# Mutational analysis of a minibinder against polynucleotide kinase

The target was polynucleotide kinase from Alphaproteobacteria.

Target sequence: MGKTGNGARMRPVATNAMTEIPAIFCDIDGVVNKKFAIANYDRFGEPNGNMIRILETLGRDFTIVFITGRWAMGQDKVQRHIDALLPNIKKRVFCKPHDYAGTTAEFKLATIVALEKQGYKFYMGLDDHSAVIGLMHNHGMFVAQVISD

Starting binder sequence: MPSRPSRRELRRRFREILREARELAEASARGDLRASAEAYVRFVDLIRRVKNPAVARLGWRIEYRAFRR

Structure prediction before any mutation:
């Protein structure tokens, strides 16, 4: 229980400046694994071994925040997939809620902004979809587009 | 034996999950993309912390039902 003697509050505020959570945003389909031509909520494509090795290295110093357009109903399956591929890194997994009014790219950006309010500092983002890259760049994020064949 | 969450504590945590699920649904209905994501992040955090599989499953079922109107 780590409370300070002054300024402690029940609601989150900017008082978390003592410790920031260094983070990297990462997509799943098309980055961690190959994607299907048509979205497939039941299965995952072949793992991208090179990307997994890069994420293992980055995960030594960063929390890797996976944000996917896959539906939140499949959260446990997506979590297990990522845990199996990257068991030894700090990670978060966010799937898209079924009733979210925006696009997948908008969901990803809004989730990053919400996490920034909780003290996450995003050093970069990794995604294969140009709409996501554009929104993250406009947000001021260092981004890398993943192009894998 | 290490203490485990009481029934009263589990009910309190589930009520918090319900509150965030309602905020997610309300923000989504009005198209407030930022408020939706904020509520959703809090909802996910609450489920992760509950450490009770039955309560976690109920939380996800509430989110899923938001599509059913």
């Amino acid at each position: 229980m780590g409370k300070t003697g002054n300024g402690a509050r029940m609601r989150p505020v900017a008082t978390n400046a003592m410790t920031e959570i260094p983070a990297i945003f990462c997509d799943i389909d098309g980055v961690v694994n190959k994607k299907f031509a048509i979205a497939n909520y039941d299965r995952f494509g072949e793992p991208n071994g090179n990307m997994i090795r890069i994420l293992e290295t980055l995960g030594r110093d960063f929390t890797i925040v996976f944000i996917t357009g896959r539906w939140a109903m499949g959260q446990d399956k997506v979590q297990r997939h990522i845990d199996a591929l990257l068991p030894n890194i700090k990670k978060r997994v966010f799937c898209k809620p079924h009733d979210y009014a925006g696009t997948t790219a908008e969901f990803k950006l809004a989730t990053i902004v919400a996490l920034e309010k909780q003290g996450y500092k995003f050093y970069m983002g990794l995604d294969d979809h140009s709409a996501v890259i554009g929104l993250m760049h406009n947000h001021g994020m260092f981004v890398a587009q993943v192009i894998s064949d | 034996m290490p203490s485990r969450p009481s029934r009263r504590e589990l009910r309190r945590r589930f009520r918090e999950i319900l509150r965030e699920a309602r905020e997610l649904a309300e923000a989504s209905a009005r198209g407030d993309l930022r408020a939706s994501a904020e509520a959703y992040v809090r909802f996910v955090d609450l489920i992760r912390r509950v450490k009770n599989p039955a309560v976690a499953r109920l939380g996800w079922r509430i989110e899923y039902r938001a599509f059913r109107r």

All structures and effects on binding described here were predicted by computation rather than measured.

## 1. V44H

V44H, in binder helix 2, was predicted to strengthen binding and became the template. Both valine and histidine lay against target F94, so contacts alone did not explain the gain, although a flat ring may suit this aromatic neighbour. Elsewhere, binder D45 gained a hydrogen bond to target Q118, while some packing was lost, including that of binder V41 on F94.

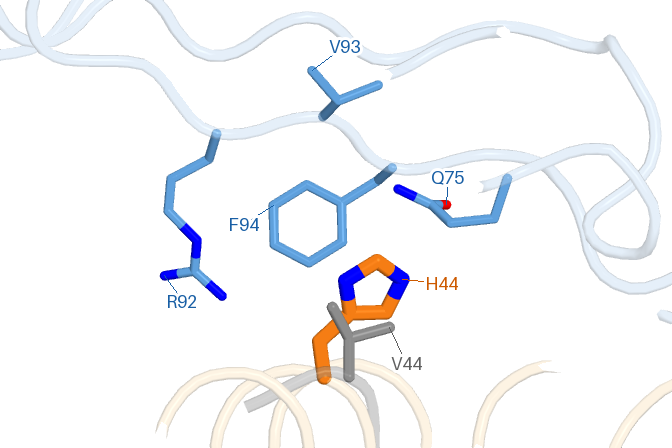
V44H beside target Q75, R92, V93 and F94, with the old side chain gray, the new one orange and target residues blue. The close-ups each come from a single predicted structure, whose polar contacts are dashed; the text goes by what most predictions agree on, which may be fewer bonds.

## 2. Y40L

Predicted affinity fell sharply with Y40L in helix 2. The tyrosine had hydrogen-bonded to the backbone of target C95 while resting against C95, P97 and F107. Leucine retained P97 and F107 and reached F94, but its side chain could not form that bond. Hydrophobic contact alone was apparently insufficient here.

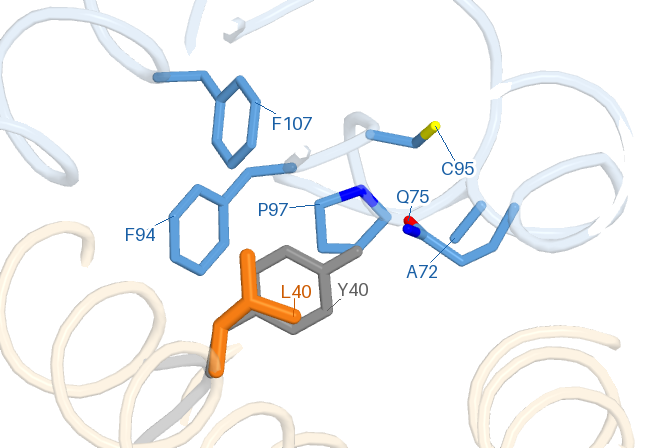
Y40L with target F94, C95, P97 and F107.

## 3. R34L and E63L

Combining R34L in helix 2 with E63L in helix 3 gave a better predicted binder, which became the template. L34 kept the arginine's contact with target V113 but not A110. E63 had only grazed target A72 and P97, and L63 had no consistent partner. Binder S28 gained a hydrogen bond to the target A101 backbone. Removing like charges near target K117 and D99 may have helped, but neither mutation was tested alone.

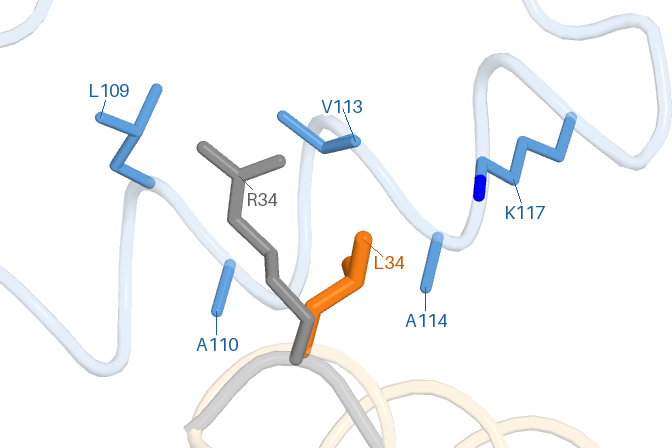
R34L with target A110, V113, A114 and K117.

## 4. V41A and Y64I

V41A in helix 2 and Y64I in helix 3 were together expected to hurt binding. V41 had sat against target F94, A114 and L115, whereas alanine only brushed F94, L115 and Q118. I64 preserved the tyrosine's contact with target M73. An underfilled hydrophobic patch beside binder position 41 was a plausible cause, though Y64I may have contributed.

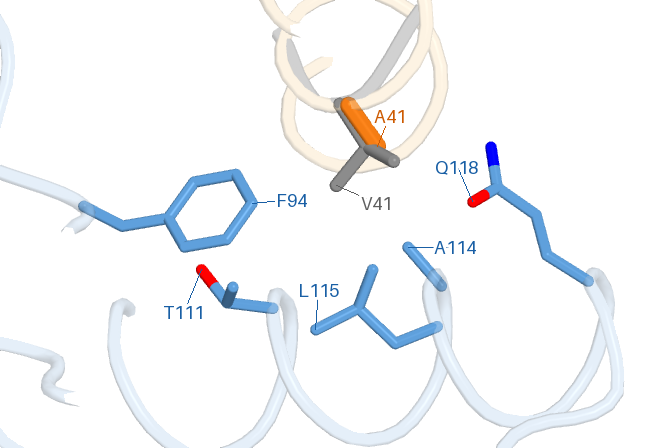
V41A with target F94, A114, L115 and Q118.

## 5. Y40M and Y64R

The variant carrying Y40M and Y64R was a far poorer predicted binder. It could not be placed reliably on the target, so its contacts were unknown. In the template, Y40 bonded to the target C95 backbone and Y64 met target M73. The result resembled that of Y40L, suggesting that losing Y40 accounted for much of the decline.

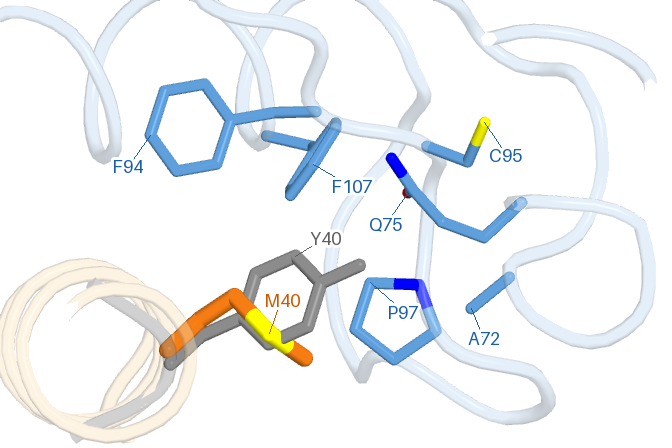
Y40M superimposed on the template's pose, with target F94, C95, P97 and F107.

## 6. L33I and H44V

L33I and H44V, both in helix 2, were predicted to weaken binding greatly. I33 kept the backbone hydrogen bond to target Y100 and the packing against Y100, A101 and E106, but lost G102. V44, like the histidine, touched target F94. Undoing the favorable V44H mutation probably contributed, but these small contact changes did not explain so large a drop.

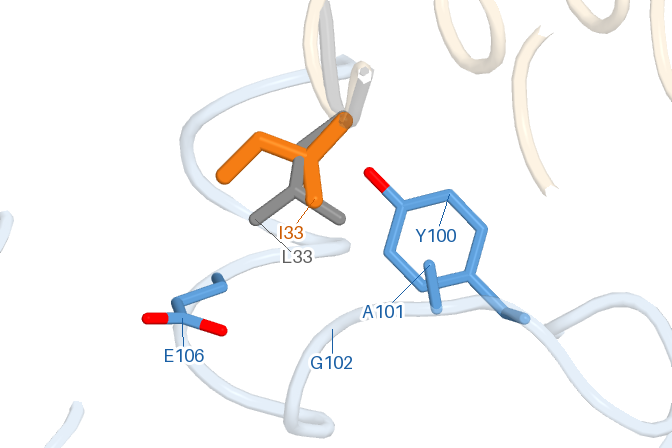
L33I with target Y100, A101, G102 and E106.

## 7. L33Y and R48Y

With L33Y and R48Y in helix 2, predicted affinity fell. Y33 retained the leucine's contacts with target Y100, A101, G102 and E106. Y48 removed a positive charge beside target R92, but also gave up packing there and only skimmed Q75 and D76. Binder Y40 lost packing against target C95, and binder D45 its hydrogen bond to target Q118. These losses may have outweighed any relief of repulsion.

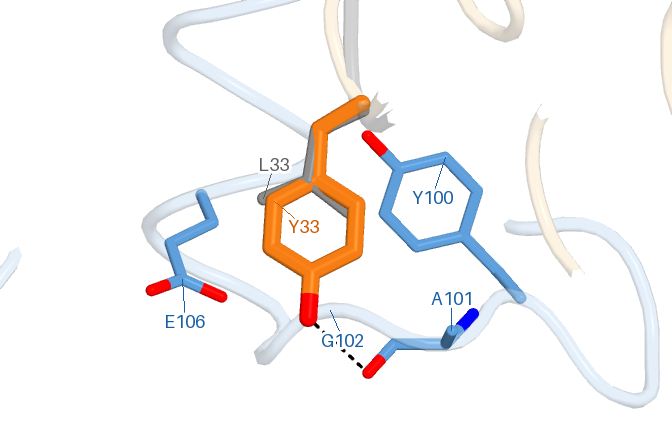
L33Y with target Y100, A101, G102 and E106.

## 8. A37H

A37H in helix 2 was expected to hurt binding severely. The alanine had rested directly on target A110, and no dependable binding arrangement emerged for the variant. The helix probably approached the target too closely here to accommodate a histidine ring.

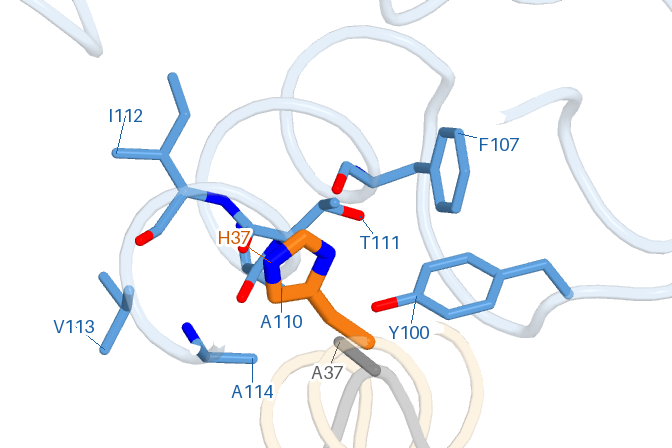
A37H superimposed on the template's pose, with target Y100, F107, A110 and T111.

## 9. R4N

R4N left predicted affinity essentially unchanged and was not retained. In this loop near the binder's N terminus, neither arginine nor asparagine made lasting contact with the target.

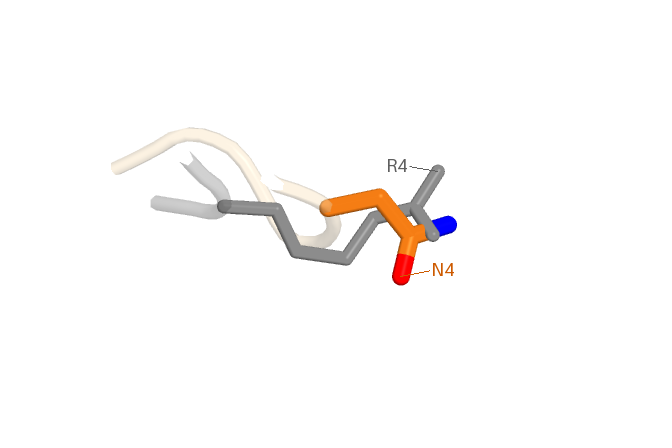
R4N, with no target residue near enough to be drawn.

## 10. E38R, Y40R and L63F

Predicted affinity fell steeply when E38R, Y40R and L63F were combined. The complex could not be modelled with confidence. In the template, E38 formed a salt bridge with target K117, Y40 lay among target F94, C95, P97 and F107, and L63 had no regular contact. Arginine could have been repelled by K117 at the first site and poorly tolerated in the nonpolar second, but the effects were not separated.

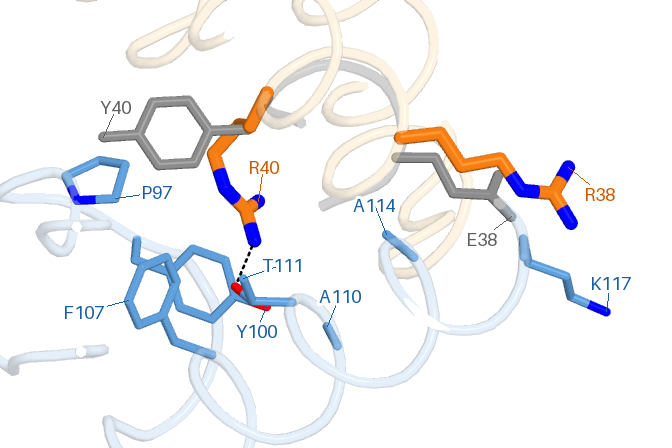
Y40R and E38R with target P97, F107, A114 and K117.

## 11. L33S, D45L and R48E

Together, L33S, D45L and R48E in helix 2 produced a poorer predicted binder. S33 touched only target Y100, losing the backbone hydrogen bond and the leucine's wider packing. L45 still met target R92 and Q118, but without the aspartate's salt bridge and hydrogen bond. E48 formed a new salt bridge to R92, which apparently could not offset the losses.

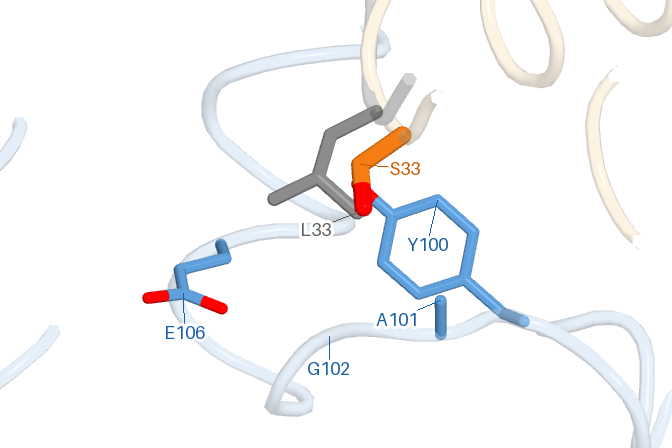
L33S with target Y100, A101, G102 and E106.

## 12. Y40F and L63M

Y40F with L63M was predicted to weaken binding drastically. The binder adopted a different pose, in which F40 met target F62, Y123 and M124 instead of the site around C95. Neither residue at binder position 63 engaged the target consistently. Because phenylalanine lacks only the tyrosine hydroxyl, the result suggested that the bond to the C95 backbone helped position the binder, although an effect of L63M was not excluded.

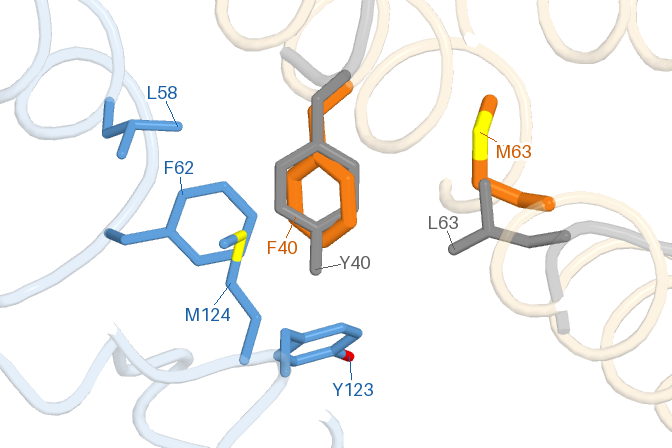
Y40F and L63M, with the template overlaid on the variant's pose, beside target L58, F62, Y123 and M124.

## 13. L46I

L46I in helix 2 made little difference to predicted binding, and the template was kept. Neither side chain had a stable target contact. Binder L34 gained packing against target A114, without evident benefit.

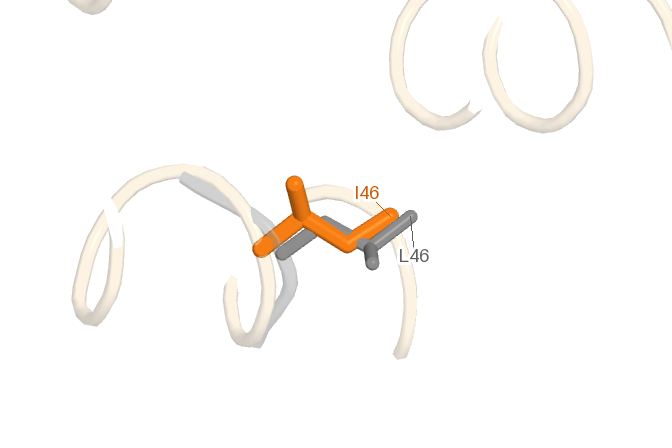
L46I, with no target residue within drawing range.

## 14. A37V

A37V was expected to hurt binding. Alanine had contacted only target A110, whereas valine also reached Y100, F107 and T111. However, binder S28 lost its hydrogen bonds to the backbone of target D99 and A101, and binder L33 lost its bond to Y100. As with histidine, extra bulk probably prevented close seating of the helix.

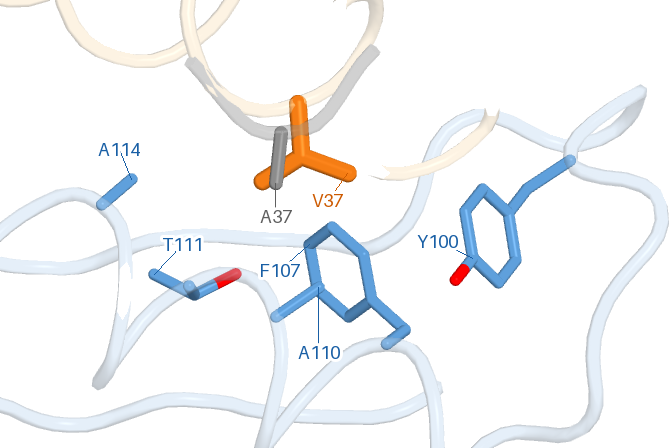
A37V with target Y100, F107, A110, T111 and A114.

## 15. L24S, I47V and R48E

The combination of L24S in helix 1 with I47V and R48E in helix 2 raised predicted affinity and became the template. L24 had only grazed target P97, and S24, I47 and V47 had no persistent contacts. E48 replaced a like-charge pairing with a salt bridge to target R92, this time with binder L33 and D45 intact. That was the most direct explanation, though R48E was never tested alone. Helix 3 also gained contacts with target A72, H98 and Y100, while hydrogen bonds from binder S28 and L33 to target D99 and Y100 were lost.

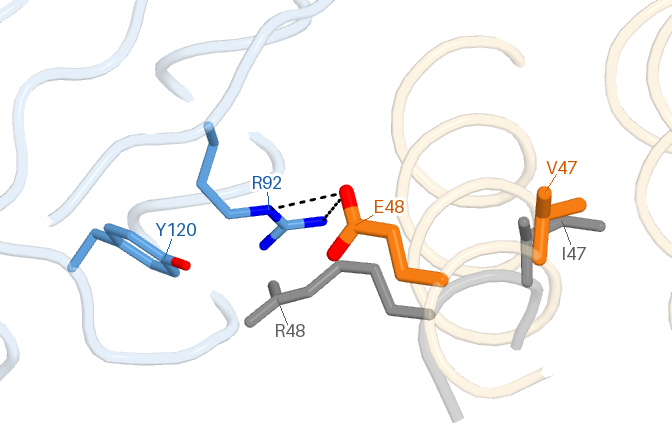
R48E and I47V with target R92 and Y120.

## 16. R57E and R61E

R57E and R61E in helix 3 were predicted to be roughly neutral and were not adopted. Before and after, position 57 had no regular target partner and position 61 only brushed target M73. These charges were probably too peripheral to matter.

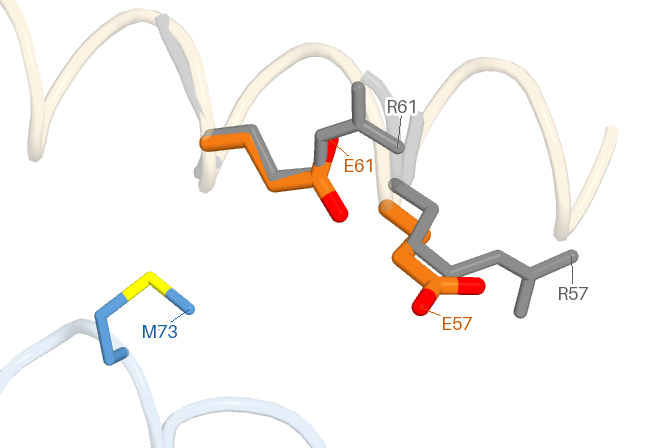
R61E and R57E with target M73.

## Final design and target preferences

Variant 15 was the best design and a far better predicted binder than the starting sequence. It carried L24S, R34L, V44H, I47V, R48E and E63L.

Final binder sequence: MPSRPSRRELRRRFREILREARESAEASARGDLLASAEAYVRFHDLVERVKNPAVARLGWRILYRAFRR

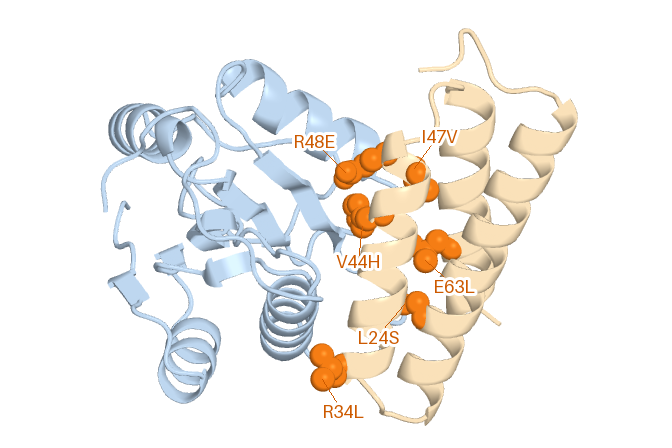
The final complex, with the target pale blue, the binder pale orange and side chains that differ from the start as orange spheres.

The predictions favored an interface carried by binder helix 2. Position 40 called for tyrosine, with its ring against target P97 and F107 and its hydroxyl bonded to the C95 backbone. Position 37 was best kept as small as alanine, and histidine surpassed valine at position 44 beside target F94.

Combined mutations gave less certain support to leucine at binder position 33 against the target's Y100–G102 loop, and to nonpolar L34 and V41 against the target helix bearing V113 and L115. They also favored acidic binder residues opposite basic target residues: E38 facing K117, and D45 and E48 facing R92. Aromatic W60, Y64 and F67 of binder helix 3 completed the modelled interface.

The predictions argued against replacing binder Y40, enlarging A37 and, more tentatively, altering L33 or shrinking V41. Mutations confined to positions with little or no target contact offered no predicted gain.